Q: What is the target, and what does the starting design look like?

A: The target is a Corynebacterium oxidoreductase, possibly just one domain of it: MREADLRYLQEWVSTHAVVEAFVEPETIVNEMSVVLVDITGEFTRRRIGGPKGIDVISSTLGVPVYDVEETGYPQRMREKIERDRILRKREEQRERREKLQRERGESQ

The starting design is an 80-residue minibinder: MKKIIKVDEENSVELYLEEDGLWKLYIPRDISQELLEKIGKKILSLKNSGKLKIYSPSREERIGGYMVISMRAEISDDLN

Structure prediction before any mutation:
């Protein structure tokens, strides 16, 4: 686990309300990672290398640590992701319409 | 024992100290994202001012119409 990633996670815990940690397993393409989730469902993800990284985050962050394969992600996180996706689509559609209006106005 | 955190002029959240020694924060499941963000900001403000110290938040529980967060905490008498 890189020191810069640990420092980032420690700062994230200090700047967000009611944080929980969820360990994600190693895959073919990715090493183990941790997801921190706050009270609002906002989250951040950092790689932790392997099982030694779990020991580091458990002993240093002072937050509950869960195995995502046993517990799943909190529903507040999934709801936040879906809400952000919807808002991003609406913003992209608005930007596209405004661009077309400017192009029509400039053509006249 | 109950403590009230005023979030804005019309909204508050309540913390209850229960028999297990943990403070319980009850948040309605249907709470708006905007109000939930205000709650988070208020909690951070209280933490930064030293009025609220949270030592061990627990995983959320879903009980009836609420998301319930249990925590070991020290809470000032003056939260507002």
């Amino acid at each position: 686990m890189r020191e810069a990633d640990l420092r980032y996670l420690q700062e994230w815990v200090s700047t967000h309300a009611v944080v929980e940690a969820f360990v994600e397993p190693e895959t073919i393409v990715n090493e183990m990672s941790v997801v921190l989730v706050d009270i609002t469902g906002e989250f951040t993800r950092r790689r932790i290398g392997g099982p030694k990284g779990i020991d580091v985050i458990s002993s240093t962050l002072g937050v509950p640590v869960y195995d995502v394969e046993e517990t799943g992600y909190p529903q507040r996180m999934r709801e936040k992701i879906e809400r952000d996706r919807i808002l991003r689509k609406r913003e992209e559609q608005r930007e596209r319409r405004e661009k077309l209006q400017r192009e029509r106005g400039e053509s006249q | 024992m109950k403590k009230i955190i005023k979030v804005d002029e019309e909204n508050s959240v309540e913390l209850y100290l229960e028999e297990d020694g943990l403070w319980k924060l009850y948040i309605p499941r249907d709470i708006s994202q905007e109000l939930l963000e205000k709650i988070g900001k208020k909690i951070l403000s209280l933490k930064n001012s030293g009025k609220l110290k949270i030592y061990s938040p627990s995983r959320e529980e879903r009980i009836g119409g609420y998301m319930v967060i249990s925590m070991r905490a020290e809470i000032s008498d003056d939260l507002n």

None of these binders has been made or tested; the structures and binding effects are all predictions.

Q: How does it sit?

A: The binder's first helix lays L36, I43 and L44 against target T40, A17 and T15/H16 respectively, while its Q33 reaches target K80 and R83. Binder strand residues I27 and I69 meet target I39, with I69 also on V18, and binder P57 rests on target P64. Binder E60 makes a backbone hydrogen bond to target E20 and a salt bridge with target R76. Nearby, binder R62 and M67 lie against target Q75 and R76.

Q: Would a variant with L36F, R59S and E60H be preferred over this baseline?

A: No, the baseline is predicted to bind better. Binder L36 sat on target T40, R59 grazed target E20 and Y66, and E60 paired with target R76. The variant has no reliable pose. Losing the acid is a plausible cause, but this step cannot separate the three mutations.

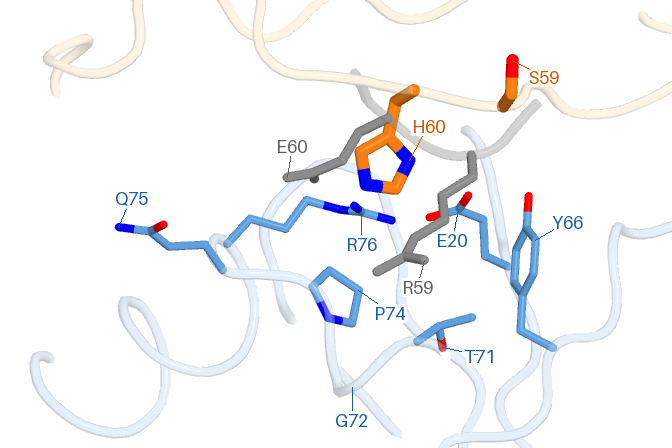
E60H and R59S near target E20, Y66 and R76, overlaid on the earlier pose, with old side chains gray, new ones orange and target residues blue. The close-ups each come from a single predicted structure, whose polar contacts are dashed; the text goes by what most predictions agree on, which may be fewer bonds.

Q: What happens to binding when the binder carries G40A?

A: Predicted binding improves, and this becomes the baseline. In the binder's first helix, glycine only brushed target A17 and I39; alanine brushes T40 too. So little contact is added that the gain may also reflect alanine's stronger preference for a helix.

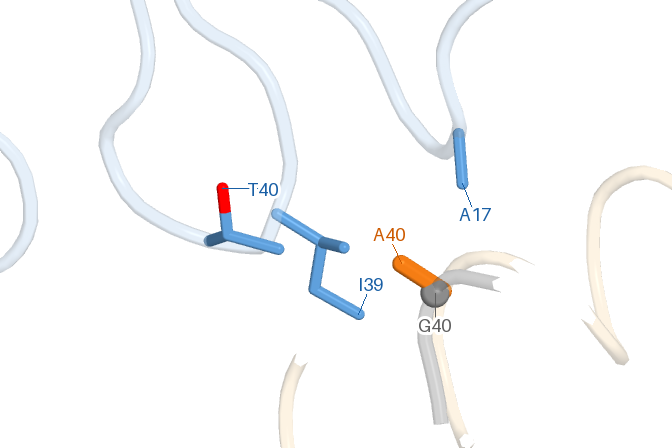
G40A beside target A17, I39 and T40.

Q: Do R29Y, K47Q and M67L together cost us anything?

A: Yes, binding is predicted to fall, so the baseline stays. In a binder loop, R29 skimmed target E79, whereas tyrosine lies against it and hydrogen-bonds to target Q75. Position 47 switches its hydrogen bond from the backbone of target V13 to that of V18, and L67 largely withdraws from target R76. Binder I54 gains contact with target V18, but binder Q33 loses a hydrogen bond to target R83 and binder R62 leaves target Q75. No single mutation can be blamed from this alone.

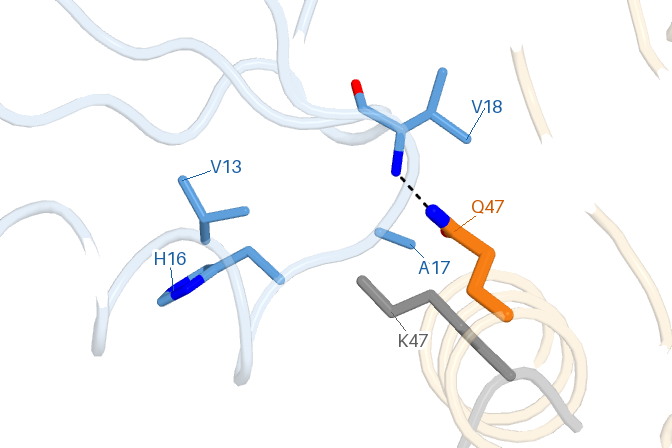
K47Q with target V13, H16, A17 and V18.

Q: Could R29Y by itself cost the binder some of its grip?

A: Yes, the modelled grip loosens sharply. The ring rests on target Q75 and E79, but binder R62 loses Q75 and binder K47 loses its bond to target V13. Tyrosine also removes a positive charge beside the acidic E79, which may matter more than the added contact.

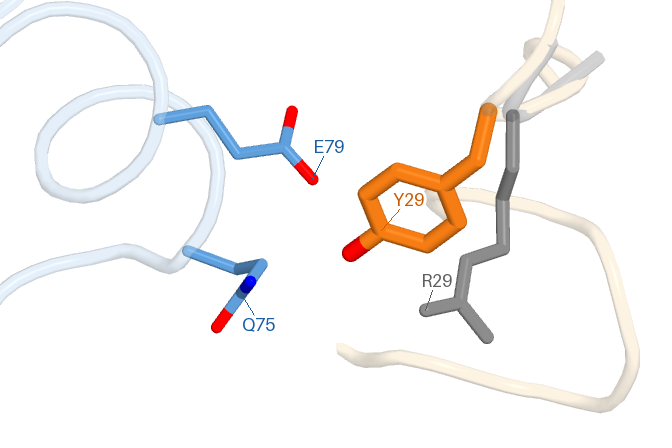
R29Y next to target Q75 and E79.

Q: Would a variant with K47Q, L79I and N80Q outcompete the baseline?

A: Plausibly it would: predicted binding is better, and all three are carried forward. At position 47 in the binder's helix, lysine bonded to the backbone of target V13; the shorter, neutral glutamine bonds to that of V18. Binder L44 also gains contact with target A17. Positions 79 and 80, at the binder's tail, make no lasting target contact before or after. That makes K47Q the likeliest contributor, though it is not isolated.

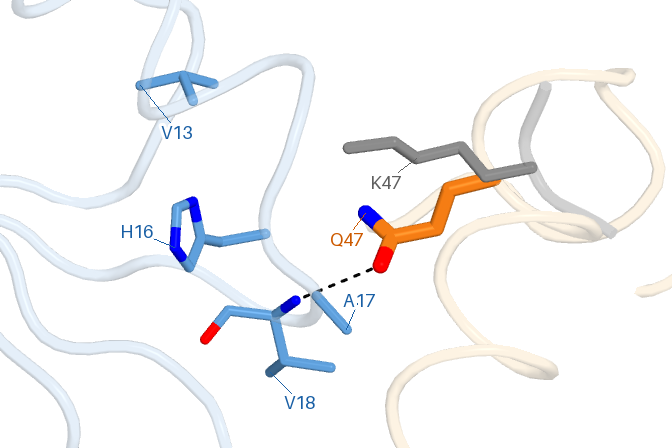
K47Q among target V13, H16, A17 and V18.

Q: Would E60K be preferred over the baseline?

A: No, the baseline is predicted to bind far better. Binder E60, on a strand, lies against target Q75 and R76, hydrogen-bonds to their backbone and forms a salt bridge with R76. With lysine, no dependable pose emerges. A positive side chain would face a positive arginine and could not accept those hydrogen bonds, which probably explains the loss.

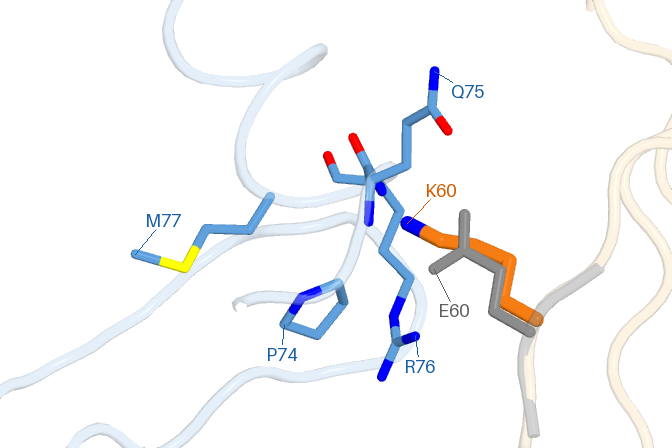
E60K near target P74, Q75, R76 and M77, overlaid on the earlier pose.

Q: What happens with R29Y, I63Y and M71F?

A: Predicted binding deteriorates greatly. Binder R29 lightly touched target E79, while strand residues I63 and M71 had no regular target contact. The variant's placement is too uncertain to read new contacts. R29Y was damaging alone, so it may be enough to account for this.

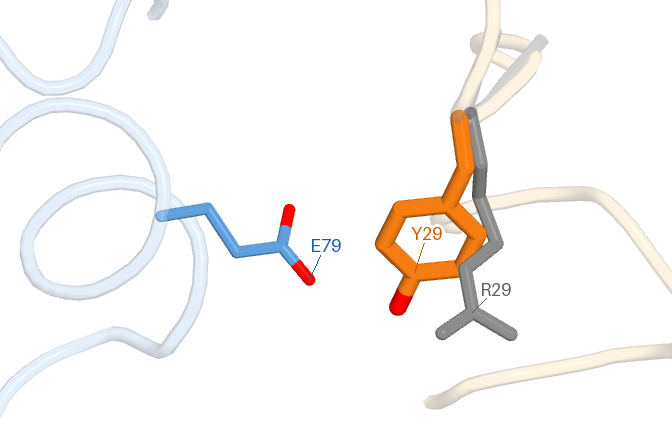
R29Y near target E79, overlaid on the earlier pose.

Q: Does Q33E cost us anything?

A: No, predicted binding holds about level, and the baseline keeps Q33. This glutamine in the binder's helix only grazes target K80 and R83, and glutamate forms a salt bridge with R83. The charges match, but the cost of shedding water from them may cancel the benefit.

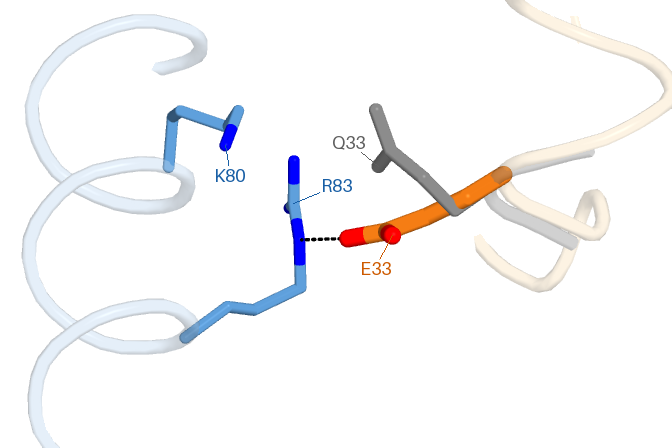
Q33E facing target K80 and R83.

Q: Could M67L cost the binder some grip?

A: Yes, the predicted grip loosens greatly. Both methionine and leucine at this binder strand position lie against target R76, so the contacts do not explain the drop. Perhaps the flexible, unbranched methionine fits where branched leucine is awkward.

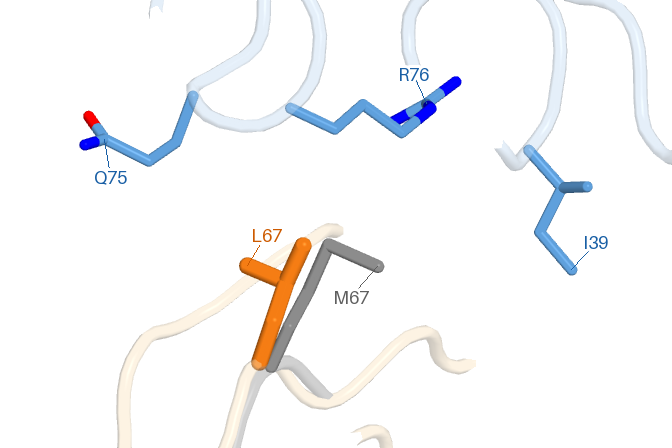
M67L with target I39, Q75 and R76.

Q: Would a variant with L17K, R29Y and M71F outcompete the baseline?

A: No, it is expected to lose by a wide margin. Binder positions 17 and 71 stay clear of the target. Y29 replaces arginine's light touch on target E79 with closer contact and a hydrogen bond to target Q75, while binder I27 loses target I39. R29Y is again a suspect, though the other two may contribute.

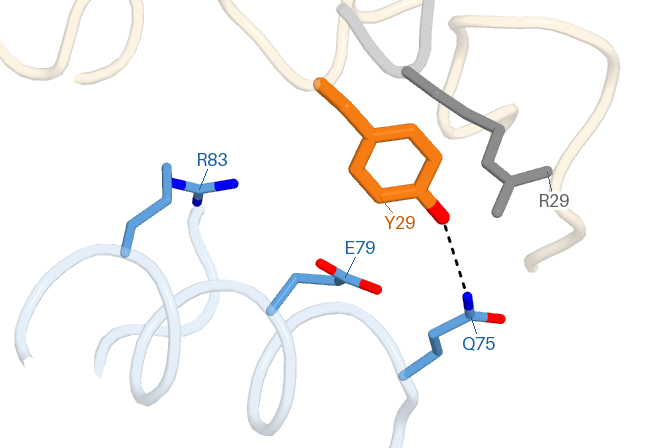
R29Y with target Q75, E79 and R83.

Q: Would the combination of P57F, E60Q and R62S be preferred?

A: No, the baseline is predicted to bind much better. Binder P57 rested on target P64 and Y66; phenylalanine meets V18, E20 and P64. Q60 and S62 make no sustained contact, so the salt bridges to target R76 and E79 both vanish. Binder R59 and I69 gain contacts with target E20 and V18, but binder L44 loses target A17 and binder Q47 loses its bond to V18. The new packing seems a poor exchange for those polar links.

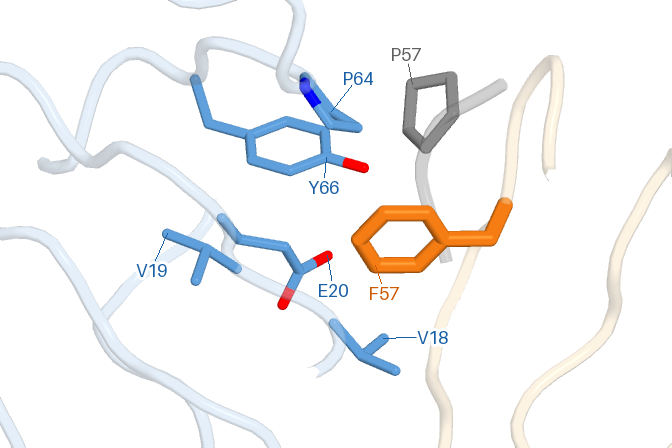
P57F with target V18, V19, E20, P64 and Y66.

Q: What happens when the present baseline carries R29Y alone?

A: Predicted binding deteriorates sharply here too. Where arginine skimmed target E79, tyrosine now lies against it and hydrogen-bonds to it. Even that bond appears unable to replace a positive charge near this acid.

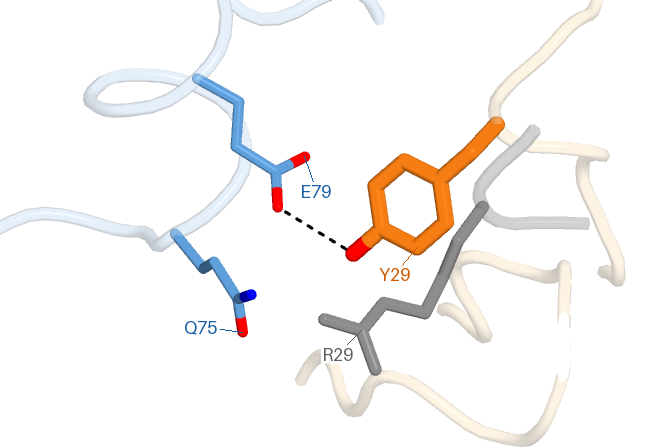
R29Y beside target Q75 and E79.

Q: Do N48H and P57F cost us anything?

A: Yes, a great deal of predicted binding is lost. Binder N48, in the helix, grazed target S14, and binder P57 sat on target P64 and Y66. The variant finds no convincing pose even with E60 retained. Replacing proline may disturb its loop, but N48H could share the blame.

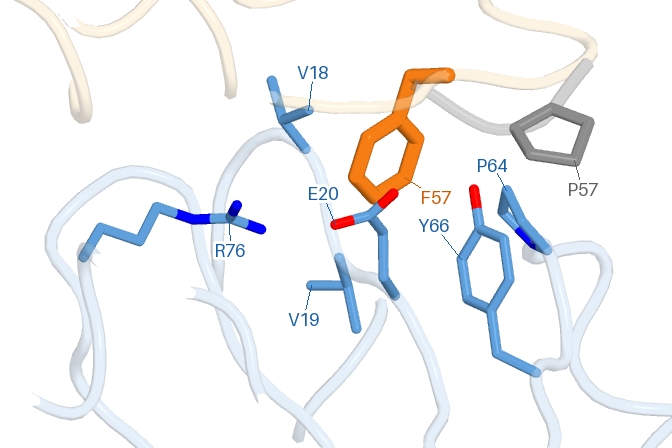
P57F near target V18, E20, P64 and Y66, overlaid on the earlier pose.

Q: Could I27M, A40M and N48S cost the binder some grip?

A: Yes, the computed grip is far looser. Binder I27 rested on target I39, which methionine hardly reaches, and S48 gives up asparagine's slight contact with target S14. M40 presses on target H16, A17, I39 and T40, much more contact than alanine made. It may crowd a tight spot, although these mutations are not separated.

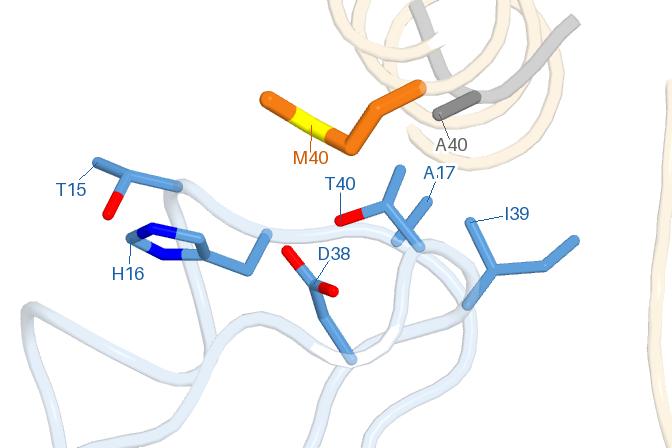
A40M with target H16, A17, I39 and T40.

Q: Would P57Y outcompete the baseline?

A: No, it is predicted to lose heavily. Binder P57 fits against target P64 and Y66, whereas the tyrosine variant has no trustworthy pose. This single mutation suggests that the loop needs proline's compactness, its backbone rigidity, or both.

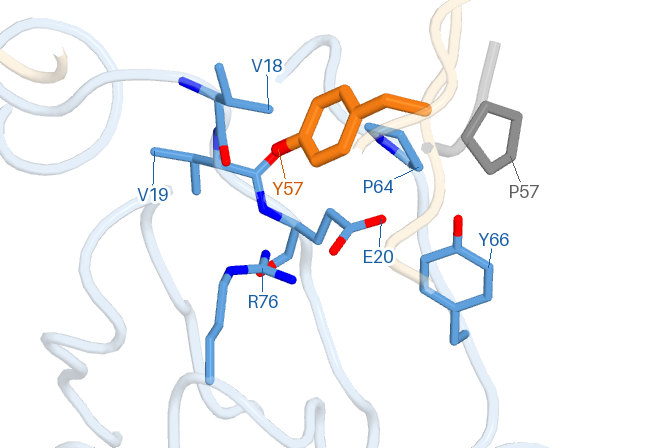
P57Y near target V18, E20, P64 and Y66, overlaid on the earlier pose.

Q: Would P57F with E60T be preferred?

A: No, the baseline is predicted to bind far better. Binder F57 spreads over target V18, V19, E20 and P64 but leaves Y66, and binder I69 gains target V18. T60 keeps none of glutamate's links to target Q75 and R76, and binder R59 ends up close to R76, positive against positive. Either mutation could be responsible.

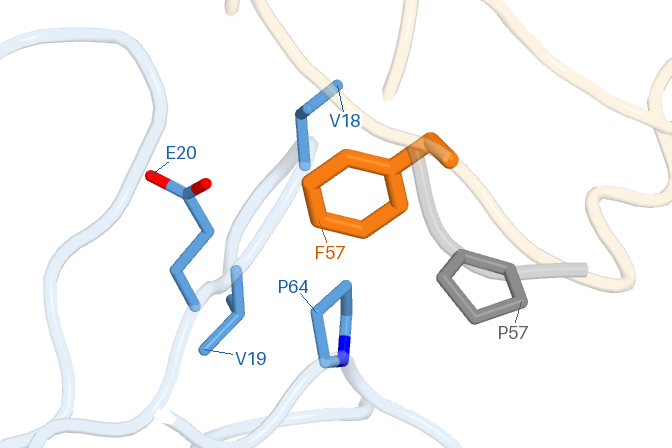
P57F with target V18, V19, E20 and P64, with the old binder overlaid on the new pose.

Q: What happens with L22Y and M71F?

A: Predicted binding improves, and both join the baseline. Neither binder strand position has steady target contact before or after. Binder I27 and I69 even lose contact with target I39, and binder M67 with target R76, so the contacts do not explain the gain. The aromatic rings might help the binder's own packing, but neither can be credited alone.

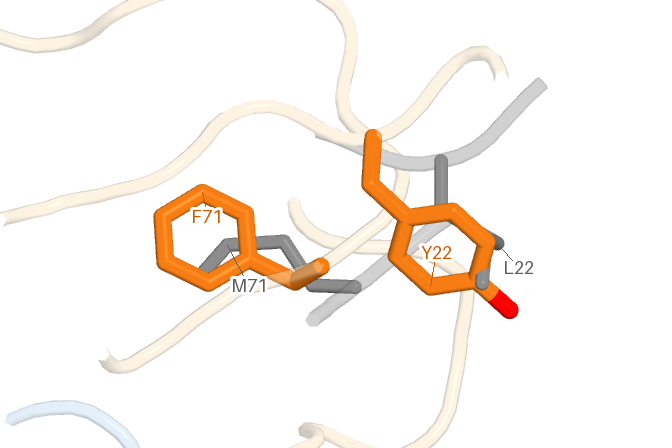
L22Y and M71F, with no target residue close enough to be drawn.

Q: Which design is best overall?

A: The one carrying L22Y, G40A, K47Q, M71F, L79I and N80Q, which is predicted to bind far better than the start and has a confidently modelled interface: MKKIIKVDEENSVELYLEEDGYWKLYIPRDISQELLEKIAKKILSLQNSGKLKIYSPSREERIGGYMVISFRAEISDDIQ

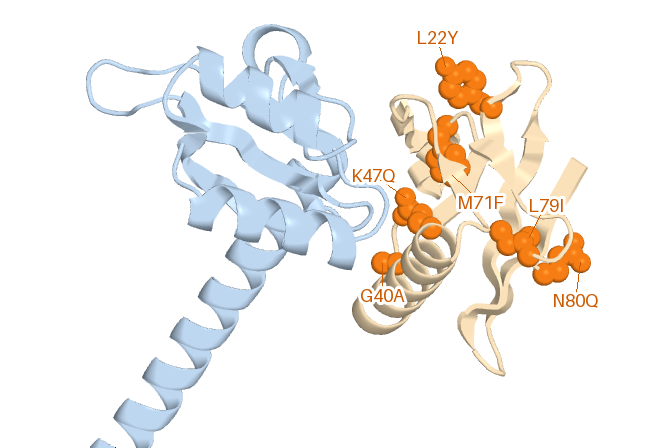
The final complex, with the target pale blue, the binder pale orange and side chains that differ from the start as orange spheres.

Q: What does this target want from a binder?

A: The predictions favor matched charges along the target helix bearing Q75, R76 and E79. That means glutamate at binder position 60 for target R76, and arginines at binder 29 and 62, both of which form salt bridges with target E79 in the best design.

On the neighbouring surface, they favor nonpolar binder side chains: L36 on target T40, I43 and L44 around target T15 to A17, I54 on target V18, and a small alanine at binder 40. Binder Q47 hydrogen-bonds to the backbone of target V18, binder S58 bonds to target E20, and binder P57 rests on target P64.

They disfavor tyrosine at binder 29 or 57, lysine at 60 and leucine at 67, each harmful alone. Phenylalanine at 57, methionine at 40 and other replacements for E60 also fare poorly, though only seen in combinations. Extra contact is no guarantee here: keeping the charge pairs and the compact residues appears to matter more.